# Fitting an antibody to the helices of a LuxR-type domain

A helical surface that mixes charged side chains with exposed leucines poses a chemical problem. A binder has to cover the greasy patches while compensating any polar group it cuts off from water. Here that surface belongs to an HTH luxR-type domain-containing protein from Ralstonia, and the binder is an antibody Fv.

Target sequence: MLAERSPLAQLQERLAPHESRVLHLLLTEAAEKQIAEQLGLAISTTHSYITNVYRKFGVRGRAGLMSLWLKEMQNR

Starting antibody: VH: QVQLQQSGAELVKPGASVKISCKASGYTFTNYDMNWVKQRPGKGLEWIGQIIPLTGVTNYNGKFKGKATLTADKSSSTAYMQFSSLTSEDSAVYFCARDIPLNADEEQYWGQGTTLTVSS VL: DIQMTQTTSSLSASLGDRVSISCRASQDIGGFLNWYQQKPDGTVKLLIHYTNKLQSGVPSRFSGSGFGTDYSLTITNLEQEDIATYFCQQDKRYPMTFGAGTKLEIK

Folding the sequences together gives this model.
Amino acid sequence: MLAERSPLAQLQERLAPHESRVLHLLLTEAAEKQIAEQLGLAISTTHSYITNVYRKFGVRGRAGLMSLWLKEMQNR
Amino acid sequence: QVQLQQSGAELVKPGASVKISCKASGYTFTNYDMNWVKQRPGKGLEWIGQIIPLTGVTNYNGKFKGKATLTADKSSSTAYMQFSSLTSEDSAVYFCARDIPLNADEEQYWGQGTTLTVSS
Amino acid sequence: DIQMTQTTSSLSASLGDRVSISCRASQDIGGFLNWYQQKPDGTVKLLIHYTNKLQSGVPSRFSGSGFGTDYSLTITNLEQEDIATYFCQQDKRYPMTFGAGTKLEIK
């Protein structure tokens, strides 16, 4: 039987490089302004990327993303 | 202090397989993605692919798909690149490189390089 | 795939000079352009990410600019330690791609 990748891994395959970096930062306590500063992006551009990450993961915000991530950590 | 320590030089024959390791220390391994880069003598840098250590997700340059396989072992904080069916075109220095920093105060880190020589 | 072109393969300048190295993408990369330095000993370092953001520890004589498909790295007041090959790299889309590099020599 084939090993099946987790739902989170399947979603990460859809990310662009900058979206993978945004995801990693969203999993910290960094605010959107801090994320923008770290990535060297305008706040509005950063907000758009963050919103795209939420959309791709099927969540409405950071709390949903964190919940999905915590479930992933518990399953494996 | 962040370090990426690569395994030593390899001298192999055509058709062989080899596995190069990149051991990470000084940071949380699953917080950064890991890139692999090829450089043939006197040539530029060529991106091979990237692995996300937390989940094992990979993205490959199409030129290396089927040639290179990227894996990561979270328990040992080690990324691996395995080649198969080696030819002289695969002779190069191979680097692992942590993805660009998540913190503006950090530098990006590269391994010291692993020289692979494929010789008949 | 996004091709990155550095049309100048090598360039020679004097200490104290100002040089610019050009990099062109085959499509709009939205500023997702990084600059790397490779010293003669093979050591590679990130100088600039996202067009113009200097990495920690990089001298302020390095700067980056550009938008869309056209980018450049500028080095002012050239020093002996600036002997290196400089690569641009896009990280807008997978696969990430490098330019062929520009070797800087100092007379």

Every structure and binding outcome below comes from computed models of the complex, with nothing measured. Each variant is built on the working design, the best one so far, and residues are numbered sequentially along each chain.

## CDR-H3 and the surrounding loops

The first variant puts glycine in place of heavy-chain Ile100, which rests against the target's Arg21. The result is a worse predicted binder. The model cannot place it reliably, but glycine presumably gives up that contact and loosens the loop.

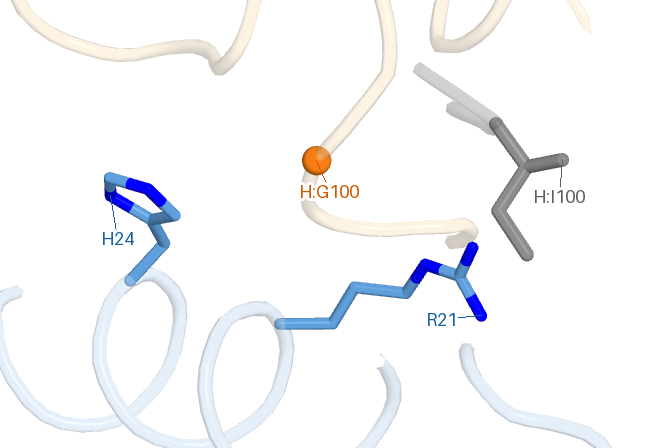
Glycine (orange) in place of heavy-chain Ile100 (gray), overlaid on the earlier pose, with target Arg21 and His24 in blue. Each close-up shows one of several predicted models, with close polar atoms joined by dashes; the discussion ignores those that don't recur across predictions.

Next, asparagines stand in place of light-chain Tyr50 and Tyr94, which lie against target Leu41 and the target's Ala16 and Pro17, respectively. Together they weaken modelled binding. No dependable pose emerges. Small amides may cover these nonpolar spots poorly, though neither swap can be blamed alone.

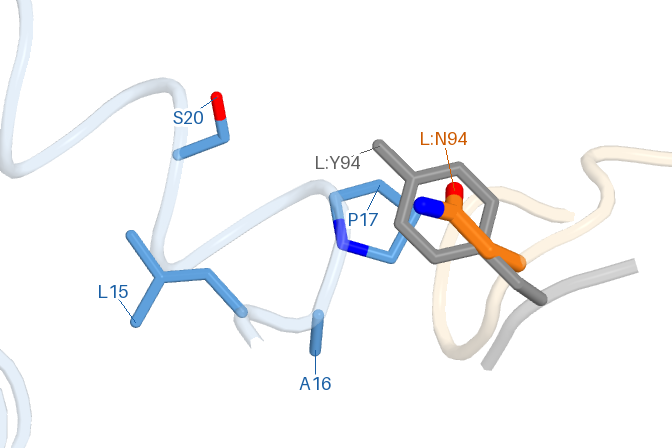
Asparagine in place of light-chain Tyr94, with target Leu15, Ala16, Pro17 and Ser20.

Serine in place of heavy-chain Ile52, which touches target Gln12, comes with threonine in place of light-chain Tyr94, the ring over target Ala16 and Pro17. Relative to the working design, the predicted association is weaker. The geometry is uncertain, but both side chains shrink, so lost packing is plausible.

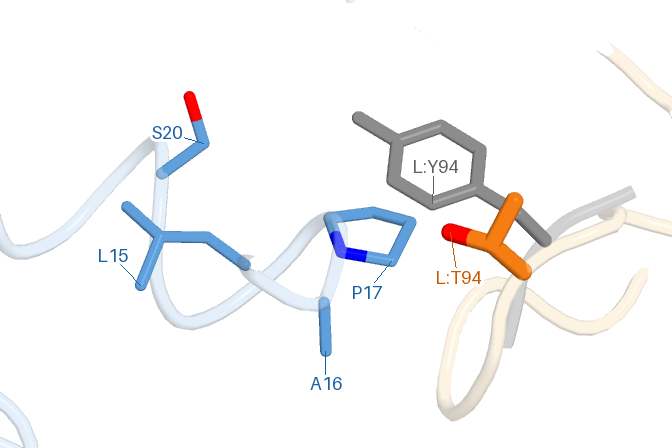
Threonine in place of light-chain Tyr94, with target Leu15, Ala16, Pro17 and Ser20.

Tryptophan goes in place of heavy-chain Asp99, a salt-bridge partner of target Arg21. Computed affinity falls. There is no trustworthy structure to inspect, but a bulky, neutral ring probably cannot make up for the lost charge pair.

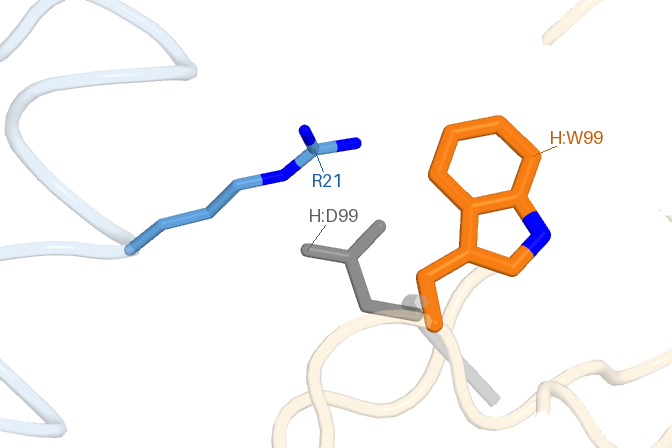
Tryptophan in place of heavy-chain Asp99, with target Arg21.

Another variant has serine in place of heavy-chain Leu54, which leans on target Trp69, and leucine in place of light-chain Tyr94, beside target Ala16 and Pro17. For predicted binding, the pair is harmful. With the pose unresolved, the cost could lie in uncovering the tryptophan, losing the flat tyrosine ring, or both.

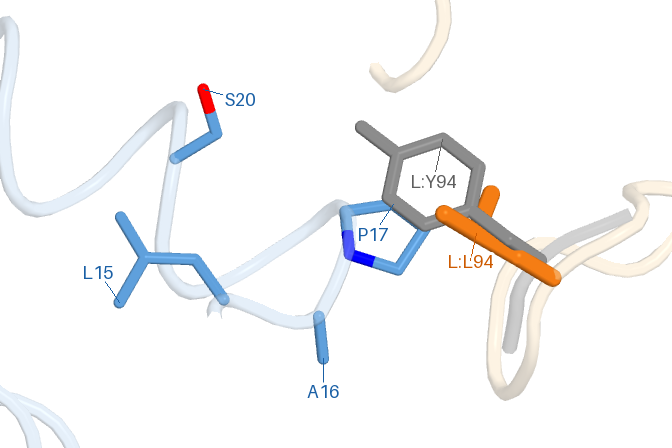
Leucine in place of light-chain Tyr94, overlaid on the earlier pose, with target Ala16 and Pro17.

Proline in place of heavy-chain Leu102, which contacts target His24 and Leu25, accompanies asparagine in place of light-chain Asp91, another salt-bridge partner of target Arg21. The model returns a worse binder and no firm placement. Proline may distort the loop and asparagine removes a charge, but their effects cannot be separated.

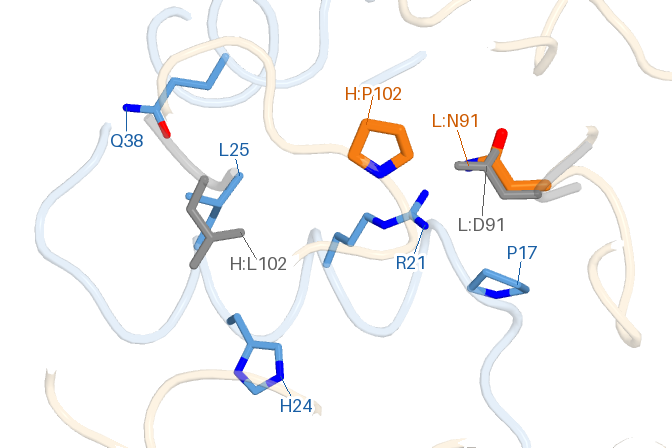
Proline in place of heavy-chain Leu102 and asparagine in place of light-chain Asp91, overlaid on the earlier pose, with target Arg21, His24 and Leu25.

Now tryptophan sits in place of heavy-chain Ile100, next to target Arg21. This leaves predicted binding about as it is, and isoleucine stays. The new contacts are uncertain, though comparison with glycine suggests that having some bulk here matters more than its exact shape.

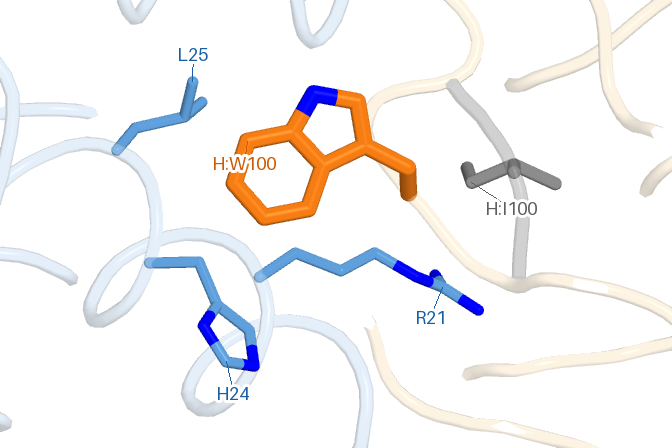
Tryptophan in place of heavy-chain Ile100, overlaid on the earlier pose, with target Arg21, His24 and Leu25.

## Along CDR-H1 and CDR-H2

Leucine goes in place of heavy-chain Thr55, which touches target Leu8, Ala9 and Gln12 and hydrogen-bonds to that glutamine. Compared with the working design, still the starting antibody, the modelled association weakens. No clear pose shows why, but leucine lacks a hydroxyl and may be too large for the spot.

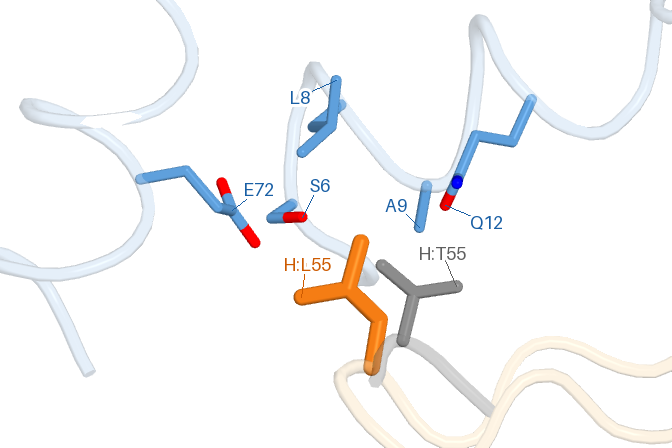
Leucine in place of heavy-chain Thr55, overlaid on the earlier pose, with target Leu8, Ala9 and Gln12.

Serine in place of heavy-chain Asn31 changes a CDR-H1 residue that only grazes target His24. Predicted affinity improves, and the swap joins the working design. Heavy-chain Ser31 makes a backbone hydrogen bond to that histidine, so the smaller side chain may help indirectly, by letting the loop settle closer.

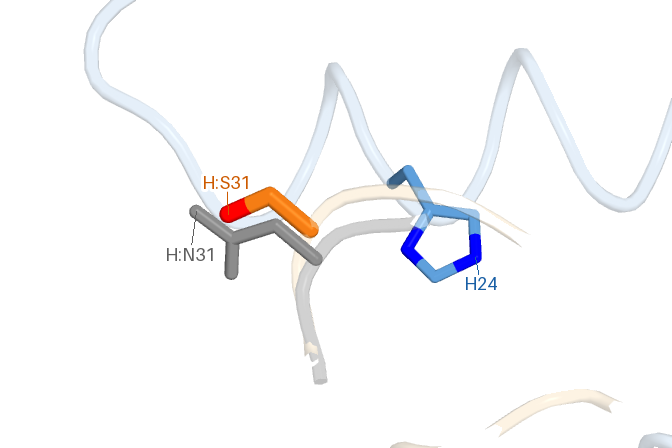
Serine in place of heavy-chain Asn31, with target His24.

In CDR-H2, histidine comes in place of heavy-chain Asn59, which has no lasting contact with the target. For computed binding this is beneficial, and it too is kept. The ring lies against target Glu13, apparently spanning a gap that the shorter asparagine leaves open.

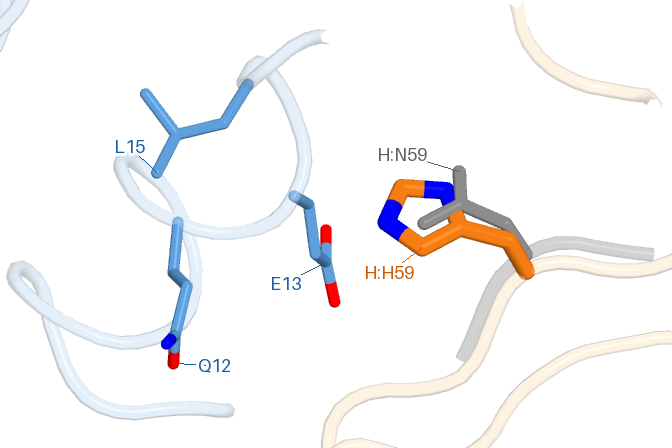
Histidine in place of heavy-chain Asn59, with target Gln12, Glu13 and Leu15.

## Around target His24 and beyond

Tyrosines go in place of heavy-chain Leu102, now nestled against target Arg21, His24 and Leu25, and light-chain His49, a framework residue that brushes target Leu39 and Gly40. The outcome is a far worse predicted binder. Heavy-chain Tyr102 keeps the same partners, while light-chain Tyr49 adds only a faint touch on target Gln38. These contacts do not explain so large a loss.

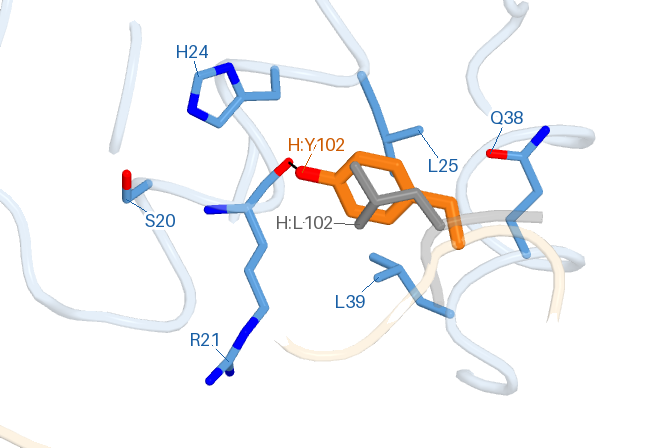
Tyrosine in place of heavy-chain Leu102, with target Arg21, His24, Leu25 and Gln38.

Isoleucine in place of heavy-chain Thr30 alters a residue in slight contact with target His24. It weakens modelled binding. The isoleucine meets target Met73, while heavy-chain Thr55 picks up target Glu72, light-chain Tyr50 reaches target Gly40, and heavy-chain Lys74 presses on target Arg76. That last pairing brings positive charges together and might offset the extra packing.

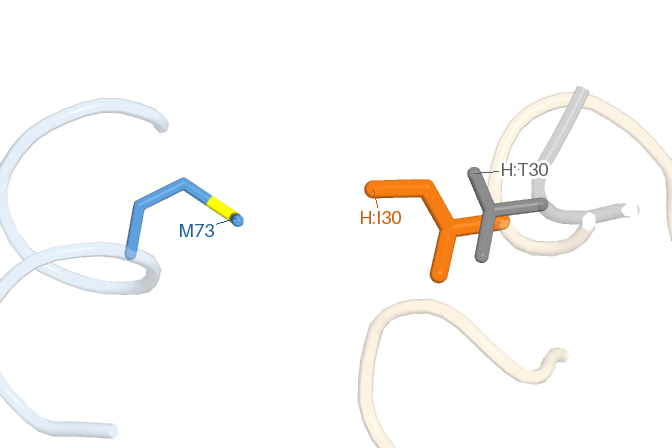
Isoleucine in place of heavy-chain Thr30, with target Met73.

Phenylalanine in place of heavy-chain Tyr32, which skims target His24, is paired with arginine in place of light-chain Tyr94, over target Ala16 and Pro17. Against the working design, the predicted association is far weaker. The phenylalanine finds no steady partner, and heavy-chain Leu102 loses target His24. The arginine hydrogen-bonds to the backbone of target Leu15 and keeps target Pro17, but no longer covers the alanine. A flexible, charged chain may be a poor substitute for a ring, though either swap could be responsible.

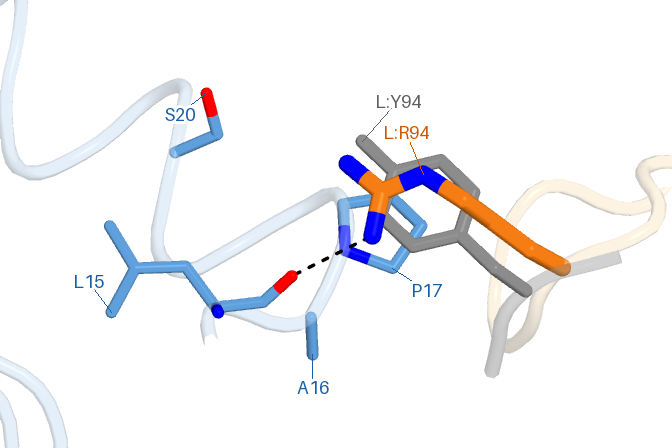
Arginine in place of light-chain Tyr94, with target Leu15, Ala16, Pro17 and Ser20.

## Facing target Arg21

Methionine stands in place of light-chain Asp91, which both packs against target Arg21 and pairs with its charge. Expected affinity drops. The methionine only brushes target Pro17 and His18, and heavy-chain Leu102 slips off the arginine. Elsewhere, the backbone of heavy-chain Pro101 hydrogen-bonds to that arginine, and heavy-chain Asp33 and Thr55 gain packing with target His24 and Glu72, respectively. These additions apparently do not repay the lost salt bridge.

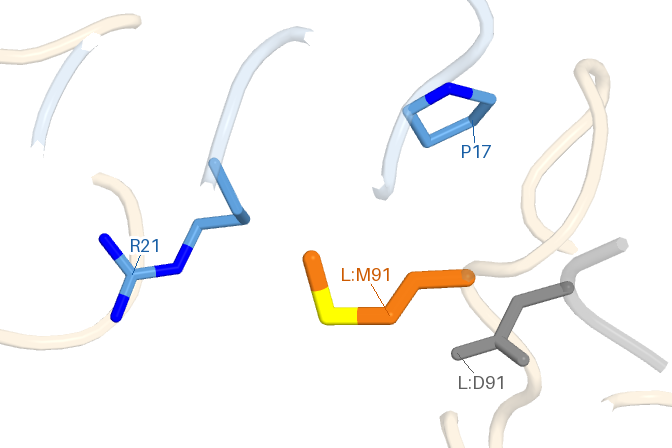
Methionine in place of light-chain Asp91, with target Pro17 and Arg21.

Isoleucine in place of light-chain Asp91 changes the same partner of target Arg21. For predicted binding it is very harmful, and no reliable pose results. The charge is gone again, and a rigid, branched side chain may be harder to accommodate than flexible methionine.

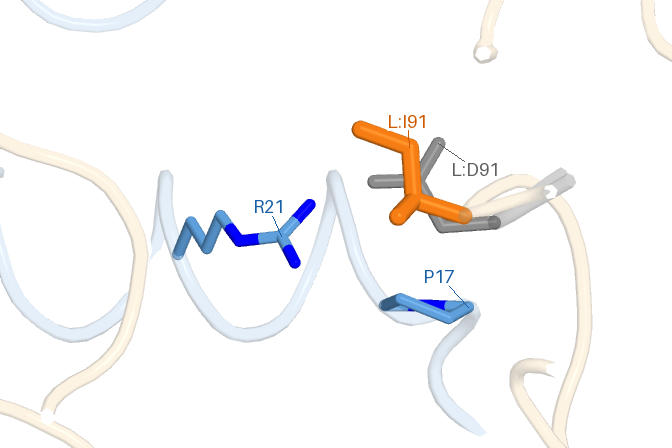
Isoleucine in place of light-chain Asp91, with target Pro17 and Arg21.

Arginine goes in place of heavy-chain Asp99, the other acid paired with target Arg21. The prediction is a far worse binder. Its placement is unsettled, but turning attraction into repulsion would account for a steeper loss than neutral tryptophan causes here.

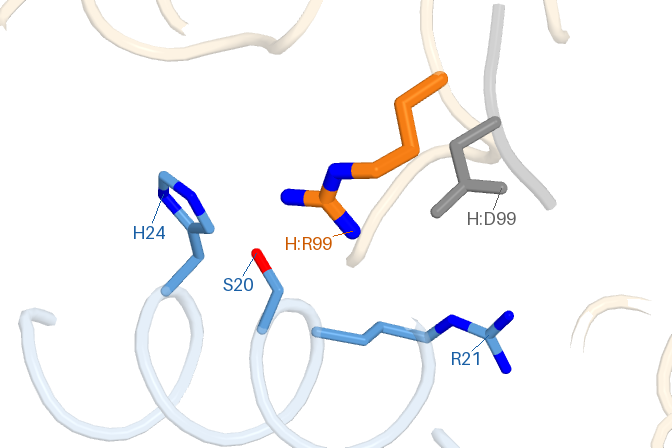
Arginine in place of heavy-chain Asp99, with target Ser20, Arg21 and His24.

## The flanks at target Gln12 and Gln38

Threonine in place of heavy-chain Ile52, which rests on target Gln12, comes with leucine in place of heavy-chain Ala104, which just reaches target Gln38. The pair strengthens predicted binding, and both swaps are kept. The threonine lightly touches target Gln12, Ser20 and His24. The leucine lies across target Leu39 and Gly40, and its backbone hydrogen-bonds to that of target Gln38. This added grip is a plausible reason, but neither swap is tested alone.

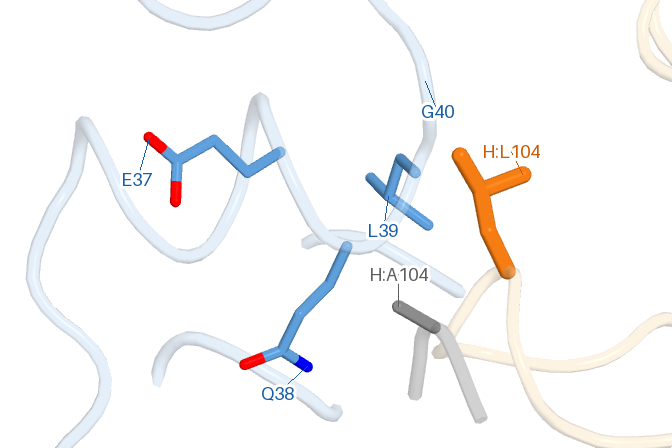
Leucine in place of heavy-chain Ala104, with target Glu37, Gln38, Leu39 and Gly40.

## The whole interface

The best design overall carries heavy-chain Ser31, Thr52, His59 and Leu104, with the light chain unchanged. It is predicted to bind far better than the starting antibody, with moderate confidence in the modelled interface.

Final antibody: VH: QVQLQQSGAELVKPGASVKISCKASGYTFTSYDMNWVKQRPGKGLEWIGQITPLTGVTHYNGKFKGKATLTADKSSSTAYMQFSSLTSEDSAVYFCARDIPLNLDEEQYWGQGTTLTVSS VL: DIQMTQTTSSLSASLGDRVSISCRASQDIGGFLNWYQQKPDGTVKLLIHYTNKLQSGVPSRFSGSGFGTDYSLTITNLEQEDIATYFCQQDKRYPMTFGAGTKLEIK

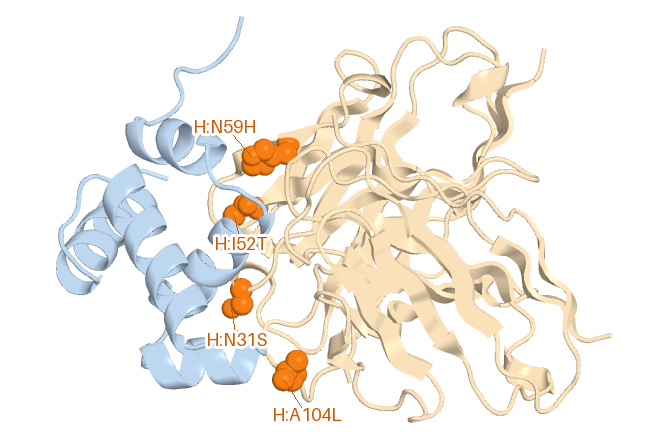
The final complex, with the target pale blue, the binder pale orange and the side chains that differ from the start as orange spheres.

## What this target wants

At the centre, the predictions favor aspartates at heavy-chain 99 and light-chain 91 to pair with target Arg21, with heavy-chain Ile100 and Leu102 supplying nonpolar bulk around it. Nearby, heavy-chain Asp33 hydrogen-bonds to target Ser20 and His24, and a small serine at heavy-chain 31 suits a backbone bond to the histidine.

On one flank, the models favor compact, polar heavy-chain Thr55 against target Gln12, and heavy-chain His59, which in the final complex also bonds to the backbone of target Glu13. On the other, they favor heavy-chain Leu104 over target Leu39 and Gly40, at least in company with heavy-chain Thr52. Light-chain Tyr50 and Tyr94 and heavy-chain Leu54 cover nonpolar patches and seem worth keeping, although that evidence comes from paired swaps.

The predictions argue against removing or reversing the negative charges around target Arg21, stripping heavy-chain 100 to glycine, or putting larger, greasy side chains in place of heavy-chain Thr30 and Thr55.